The target is a TfoX N-terminal domain-containing protein from Paracoccaceae, and the binder is a 66-residue minibinder. Nothing here is measured; every structure and outcome is a prediction.

Target sequence: MFGGVAFLLAGNMLCGVHKNGAMYRVGQDNEGLALALDGVVPMAFTGRRMGGFVDVSPDALENDQTRAQLLQLAQGFVATLPAK

Starting binder: SIYKIALKIIEDIAILRHGEFSLIIIPPSPSLSKKPMTIRINKNMTIEEFRNLYNKILERQKKALQ

Structure prediction before any mutation:
């Protein structure tokens, strides 16, 4: 992916921003909560669903509450992972 | 723009203040031969300091495209 920003927590992917929106690593247990937010869909990479990742539209990213909820879910999951 | 959205996420992360965060800024083109730039975010750095560093890196990338 060219032209973007990736955020890592202790070396583990947390979220990323690109020209078509953002992706958040919320974890499989949090995926349902994330998908309930407007503009949030399951992440599909090369036609295969990436469990525990969600894609977020640019319009949804303008909503401060949506970003805060997504970050809380992602941080809550990624913080449980071993540091890299 | 994606860089403005990234700034909003930086501010969101500063509010959480958990652990050590890193930013990897991916250049818009691989033909520039520049590697992704990494910024370590620690609890001792203010939001304003992160914003200033982030903007300086973006300006350097813009000049490299010219």
């Amino acid at each position: 992916m060219f032209g973007g920003v990736a955020f890592l927590l202790a070396g583990n992917m947390l979220c990323g921003v690109h020209k078509n929106g953002a992706m958040y690593r919320v974890g499989q247990d949090n995926e349902g909560l994330a998908l309930a937010l407007d503009g949030v869909v399951p992440m599909a990479f090369t036609g295969r669903r990436m469990g525990g990742f969600v894609d977020v539209s640019p319009d949804a990213l303008e909503n401060d509450q949506t970003r805060a909820q997504l970050l809380q879910l992602a941080q809550g999951f990624v913080a449980t992972l071993p540091a890299k | 723009s994606i860089y403005k959205i990234a700034l909003k996420i930086i501010e969101d992360i500063a509010i959480l203040r958990h652990g050590e965060f890193s930013l990897i800024i991916i250049p818009p083109s691989p033909s520039l031969s520049k590697k992704p730039m990494t910024i370590r975010i620690n609890k001792n750095m203010t939001i304003e300091e992160f914003r200033n560093l982030y903007n300086k890196i973006l300006e350097r990338q813009k000049k490299a495209l010219q």

The target's site centres on hydrophobic strand residues, including Val5, Phe7 and Val17, bordered by an N-terminal loop and by helices carrying Glu62, Arg67, Leu71 and Gln75. The binder lays its first helix across this surface and pairs its first strand with the target backbone from Gly4 to Leu8. Each design is made from the best design so far, initially the starting binder.

## Design 1

Following His18Thr + Ile26Thr, the target is predicted to be bound about as well as by the starting binder. In a binder loop, Thr18 hydrogen-bonds to target Gln75, which histidine only grazed. On the strand, Thr26 keeps target Phe2 and the backbone bond to Gly4 but loses Met1 and Gly3. These changes may cancel, or both may be minor. Neither swap is kept.

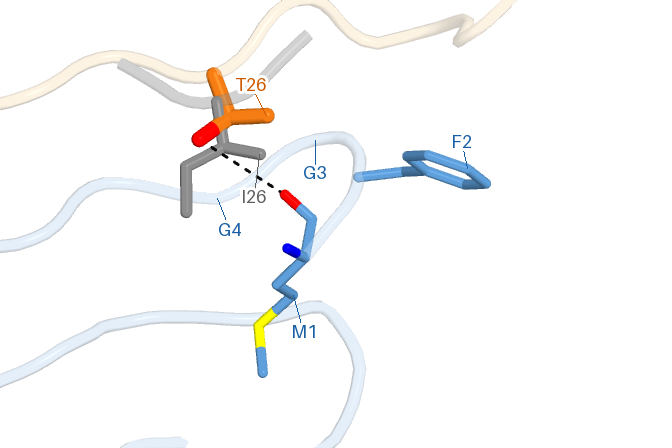
Ile26Thr beside target Met1, Phe2, Gly3 and Gly4, with the old side chain gray, the new one orange and target residues blue. Each close-up shows one of several predicted models, with close polar atoms joined by dashes; the text counts only contacts that most of the models share.

## Design 2

Consider Tyr3Leu + Ile13Gly + Ile26His: predicted affinity is essentially neither raised nor lowered. Neither residue at binder position 3 makes lasting contact. Gly13 gives up target Phe7 and nearly loses Leu71, while His26 loses target Phe2 but retains the backbone bond to Gly4. The contacts do not explain why shedding this much hydrophobic surface costs so little. The starting binder stays.

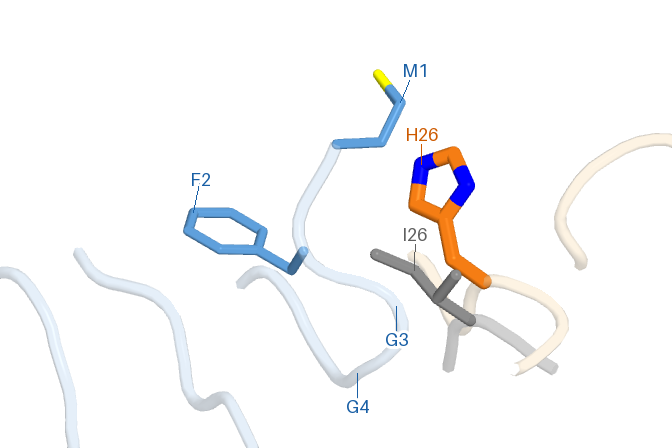
Ile26His with target Met1 through Gly4.

## Design 3

Ala6Trp + Lys8His + Ser22Met appears detrimental to predicted binding and is dropped. Beforehand, binder Ala6 rests against target Val5, Lys8 lies along target Arg67, and Ser22 pairs with the backbone of target Leu8. The variant cannot be placed reliably, so its contacts are unknown. Tryptophan may be too large for alanine's place on the helix, but its effect is not isolated.

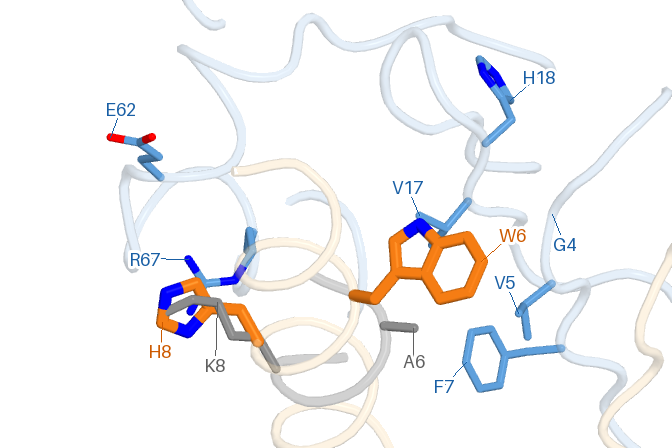
Ala6Trp + Lys8His with target residues including Val5, Phe7, Glu62 and Arg67.

## Design 4

Computed for Ile2Pro + Ile5Thr + Leu23Ile: tighter binding to the target. Binder Pro2 keeps target Val17, His18 and Lys19 but releases Gly4, and binder Tyr3 now meets target Gly3 and Gly4. Thr5 still touches target Val17 and Leu61, and Ile23 still covers target Val5 and Phe7. Binder His18 also gains target Gln75.

Proline suits the first turn of a helix and β-branched isoleucine suits a strand, so the swaps may steady the bound shape. All three are carried forward in the new best design so far.

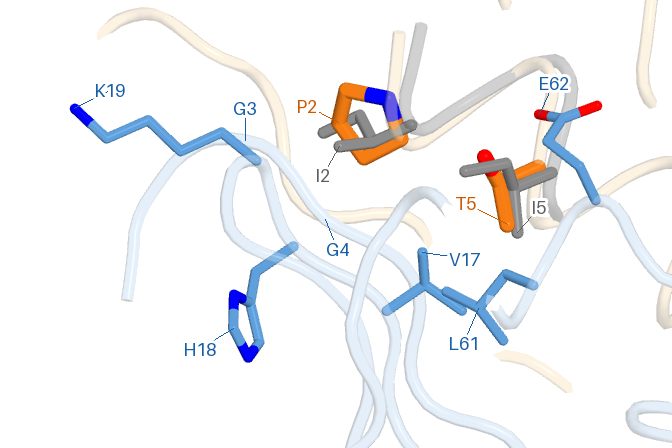
Ile2Pro + Ile5Thr with target residues including Val17, His18, Lys19 and Leu61.

## Design 5

For Ile23Val + Pro27Gly, the predicted result is a loss of binding relative to the best design so far. The shorter Val23 reaches target Phe7 but no longer Val5. Gly27 preserves the backbone bond to target Gly3, though it probably loosens the loop. Binder Ile9 gains target Cys15, but Tyr3 and Ile26 lose packing against the target's N-terminal loop. Both swaps are discarded.

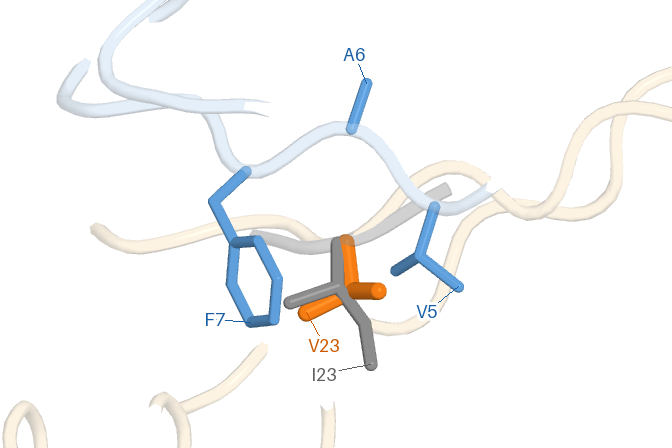
Ile23Val with target Val5, Ala6 and Phe7.

## Design 6

Following Pro2Ile + Lys8Arg + Ile23Glu, the target is expected to be bound far worse than by the best design so far. Glu23 leaves target Val5 and Phe7 for a backbone bond to Leu8, and the binder shifts, plausibly because burying a carboxylate on that hydrophobic patch is costly. Arg8 loses lysine's salt bridge to target Glu62 and sits near the positive Arg67. Ile2 regains target Gly4, while binder Tyr3 loses target Gly3, Gly4 and Val5. Nothing is kept.

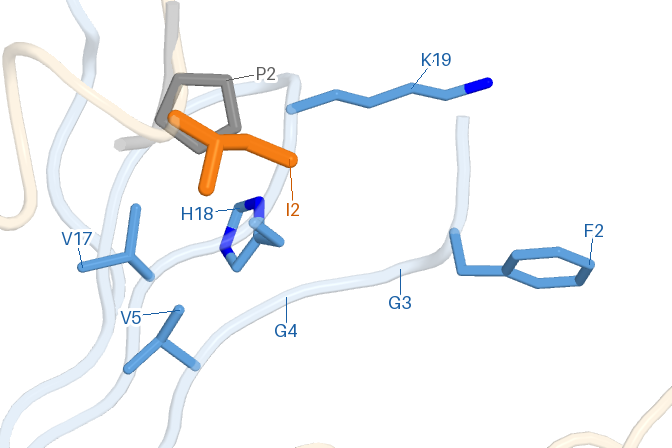
Pro2Ile with target residues including Gly4, Val17, His18 and Lys19.

## Design 7

Consider Thr5Trp + Ile9Trp + Leu16Glu. Relative to the best design so far, modelled affinity is greatly lowered. The replaced helix residues all touch hydrophobic target side chains: Thr5 meets Val17 and Leu61, Ile9 meets Phe7, and Leu16 meets Leu71. No dependable bound arrangement emerges afterwards. Crowding by the tryptophans and a charge facing leucine are both possible causes, and the set is rejected.

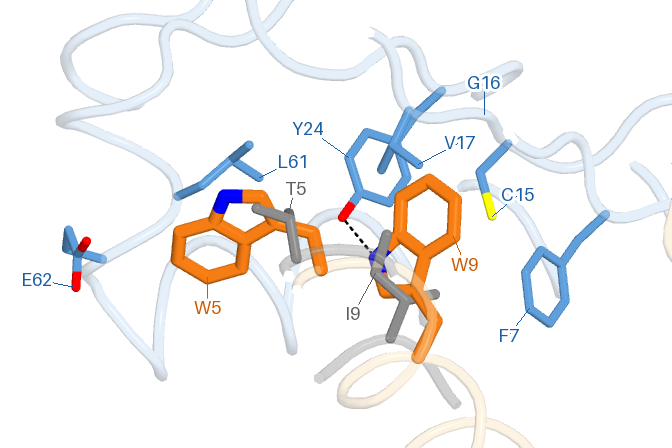
Thr5Trp + Ile9Trp with target residues including Phe7, Val17 and Leu61.

## Design 8

Pro2Gly + Lys8Arg appears strongly detrimental to computed binding. Without proline's ring, binder position 2 only brushes target Val17 and His18, and the helix start is probably more flexible. Arg8 again forfeits the salt bridge to target Glu62 and lies near Arg67, while binder His18 loses target Gln75. Pro2 and Lys8 stay.

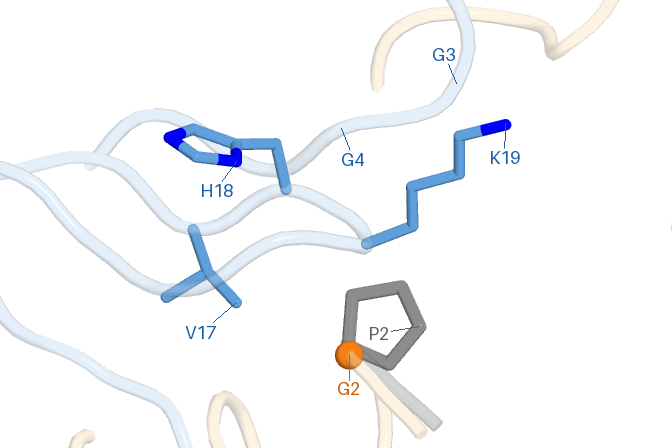
Pro2Gly with target Gly3, Gly4, Val17, His18 and Lys19.

## Design 9

Computed for Lys8Arg + Asn55Lys: weaker binding to the target. Position 55, in the binder's second helix, has no persistent contact before or after, which points to Arg8 as the likelier cause. Although the charge is conserved, arginine misses target Glu62 and remains beside Arg67, where repulsion is plausible. Binder Tyr3 also loses target Gly3 and Gly4, and Ile23 loses target Val5. The pair is dropped.

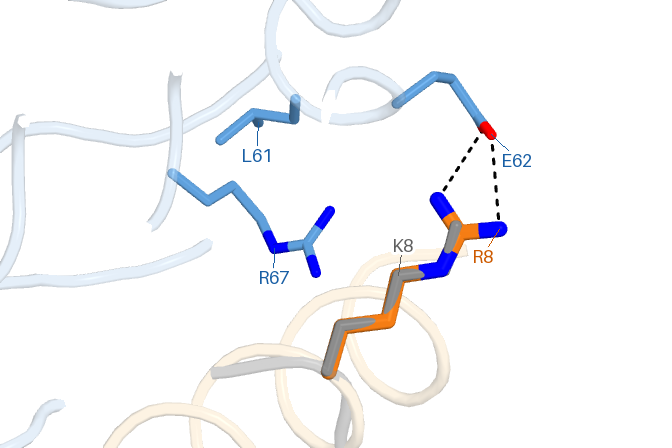
Lys8Arg with target Leu61, Glu62 and Arg67.

## Design 10

For Asp12Glu + Ile26Val, the binding prediction is near parity with the best design so far. On the helix, the longer Glu12 still forms a salt bridge with target Arg67. On the strand, Val26 retains target Phe2 and the backbone bond to Gly4. These conservative swaps seem to do the same jobs as the originals, and neither is adopted.

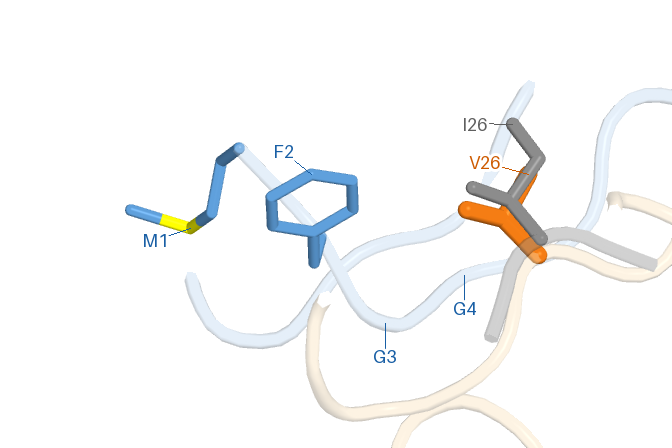
Ile26Val with target Met1 through Gly4.

## Design 11

Following Tyr3Arg + Lys8Arg + Ile13Val, the target is predicted to be bound much more weakly. Tyrosine lay over target Gly3, Gly4 and Val5, whereas Arg3 finds no stable partner. Glycines leave the backbone exposed, which may suit a flat ring. Arg8 touches target Glu62 without a salt bridge, and Val13 keeps target Leu71 but loses Phe7. Binder Pro2 and Ala6 lose contacts too.

Design 2 tolerated swaps at positions 3 and 13, but Tyr3 had not yet engaged the target. Its removal may now compound the cost of Arg8. None of the three is retained.

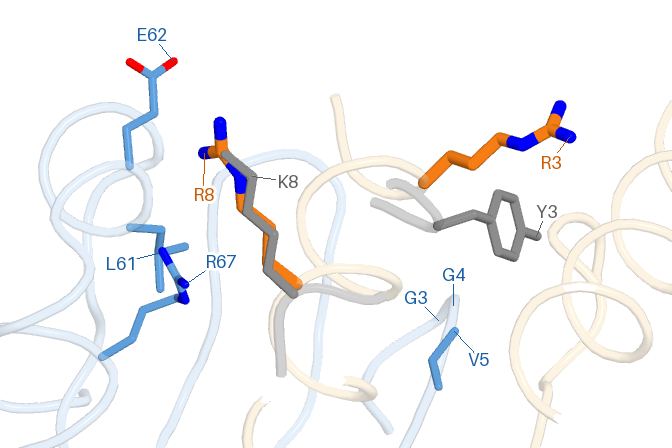
Tyr3Arg + Lys8Arg with target Gly3, Gly4, Val5, Leu61, Glu62 and Arg67.

## Design 12

Consider Ile9Thr + Ser29Gly: computed affinity falls far below that of the best design so far. Thr9 still touches target Phe7, but offers the ring a smaller, more polar surface. In the binder loop, Gly29 trades a faint contact with target Phe2 for one with Met1. Binder Tyr3 and Pro27 lose target Gly3, and Ile23 loses target Val5. Poorer hydrophobic cover, a looser loop or both could be responsible. Neither swap survives.

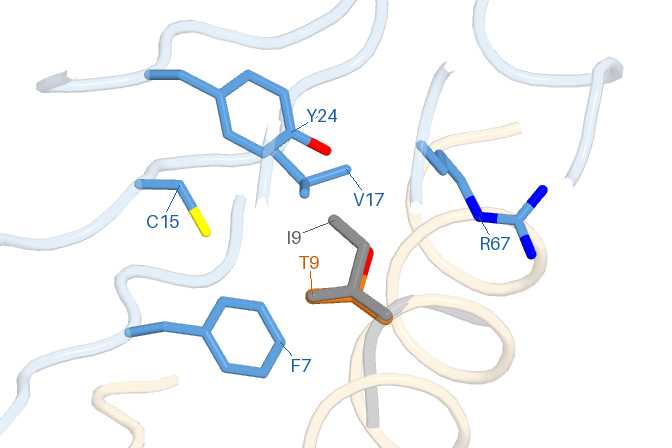
Ile9Thr with target Phe7, Cys15, Val17, Tyr24 and Arg67.

## Design 13

Ile23Lys + Pro30Phe appears highly detrimental to modelled binding. Lys23 abandons target Val5 and Phe7 and only skims Leu8. The binder repositions, with loop residue 30 moving from target Phe2 to Gly4 and Val5, and binder Pro2 and Tyr3 losing contacts. Together with Design 6, this suggests that position 23 accepts neither charge, though both designs include other swaps. The pair is set aside.

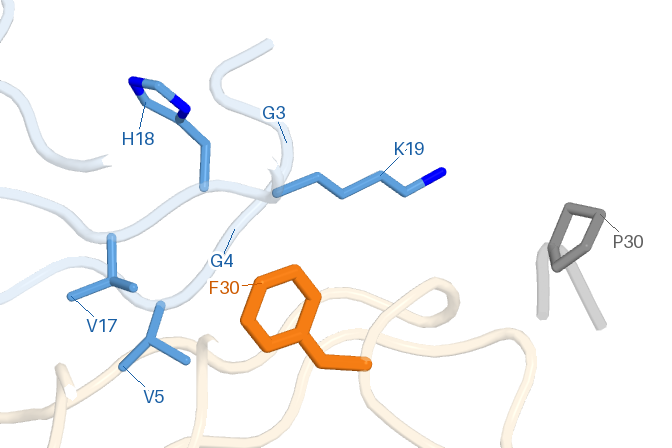
Pro30Phe, with the old binder laid onto the new pose, near target residues including Gly3, Gly4 and Val5.

## Design 14

Computed for Leu32Pro + Lys34Ser: tighter binding than the best design so far. Neither loop position holds a contact with the target before or after, and binder Ile26 even loses target Phe2, so the contacts do not explain the gain. Proline might restrict the loop to a useful shape. Both swaps are carried forward.

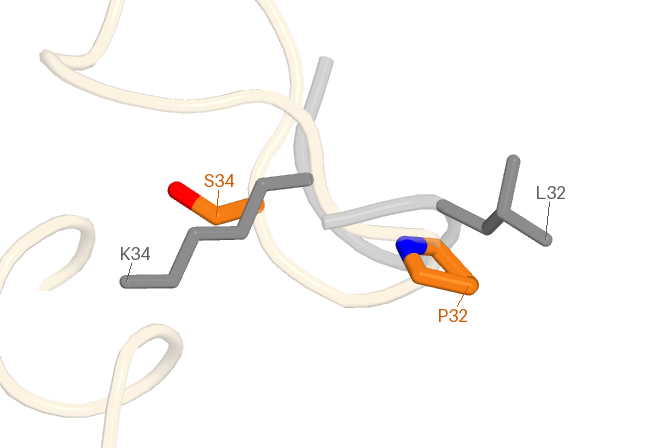
Leu32Pro + Lys34Ser, with no target residue near enough to be drawn.

## Design 15

For Ile24Gly + Ile26Val, the predicted result is a large loss of binding. Binder Ile24 hydrogen-bonded to the backbone of target Ala6 and leaned on Leu8; glycine scarcely reaches either. Val26 loses the backbone bond to target Gly4, and binder Tyr3 and Ile23 also lose contacts. Since Ile26Val was tolerated in Design 10, the likelier cause is flexible Gly24 undoing the strand pairing. Both isoleucines stay.

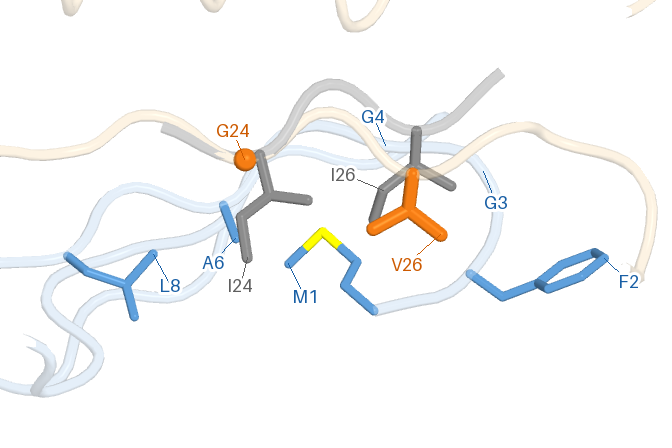
Ile24Gly + Ile26Val with target residues including Gly4, Ala6 and Leu8.

## Design 16

Following Ala14Met + Arg17Tyr, the target is expected to be bound better than by the best design so far. Just past the binder's first helix, Tyr17 settles against target Gln75, where arginine had no regular contact. Helix position 14 stays unengaged. Binder Glu20 loses its backbone bond to target Ala10, and Phe21 loses target Leu14. The new aromatic contact may outweigh these losses, though Met14 could help indirectly. Both swaps are carried forward.

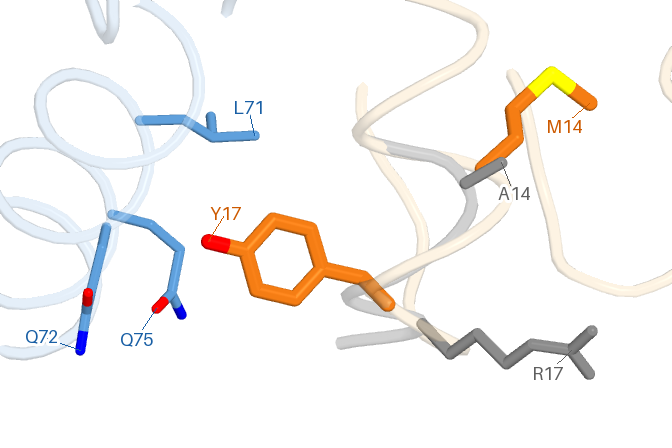
Ala14Met + Arg17Tyr with target Leu71, Gln72 and Gln75.

## Design 17

Consider Ile15Glu + Ile25Val + Arg51Lys: predicted affinity is about level with the best design so far. Binder helix positions 15 and 51 remain without lasting contacts, and strand position 25 only grazes target Gly4 with either side chain. Binder Leu16 picks up target Gln72 with no evident benefit. These peripheral swaps are not kept.

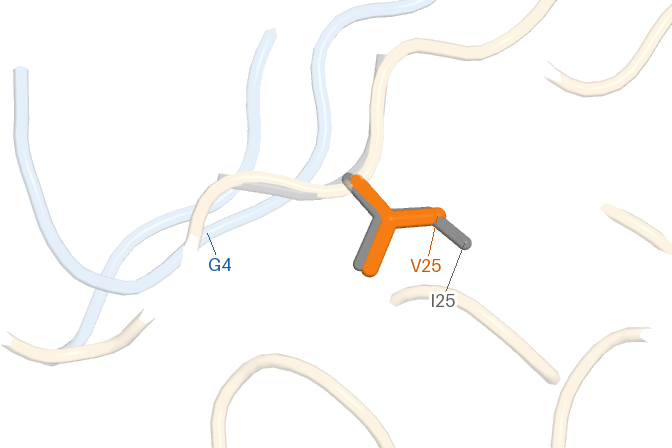
Ile25Val with target Gly4.

## The resulting binder

Design 16 is the overall best, predicted to bind far better than the starting binder. It carries Ile2Pro + Ile5Thr + Ala14Met + Arg17Tyr + Leu23Ile + Leu32Pro + Lys34Ser.

Final binder: SPYKTALKIIEDIMILYHGEFSIIIIPPSPSPSSKPMTIRINKNMTIEEFRNLYNKILERQKKALQ

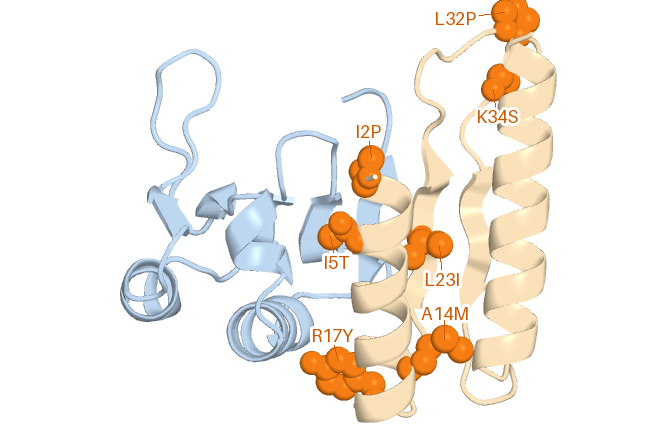
The whole final complex, with the target pale blue, the binder pale orange and side chains that differ from the start as orange spheres.

## What the target wants

The predictions favor hydrophobic cover over target Val5 and Phe7, supplied by a small Ala6 and by Ile9, Ile10 and Ile23 of the binder. Ile13 joins this patch but seems less essential. Alongside it, they favor an intact strand and adjoining loop, with binder residues 22, 24, 26 and 27 bonded to the backbone of target Leu8, Ala6, Gly4 and Gly3. Isoleucine suits position 24, while position 26 accepts several side chains.

Around this core, the favored binder has Pro2 against target Val17, His18 and Lys19, Tyr3 over target Gly3 and Gly4, and Tyr17 at target Gln75. Lys8 pairs with target Glu62, and either acidic residue at position 12 pairs with target Arg67. Pro32 with Ser34 is favored despite making no direct contact.

The predictions disfavor designs with tryptophan at binder positions 5, 6 or 9, threonine at 9, a charged or smaller residue at 23, arginine at 3 or 8, or glycine at 2, 24, 27 or 29. Every one of these swaps came with others, so each individual preference is an inference.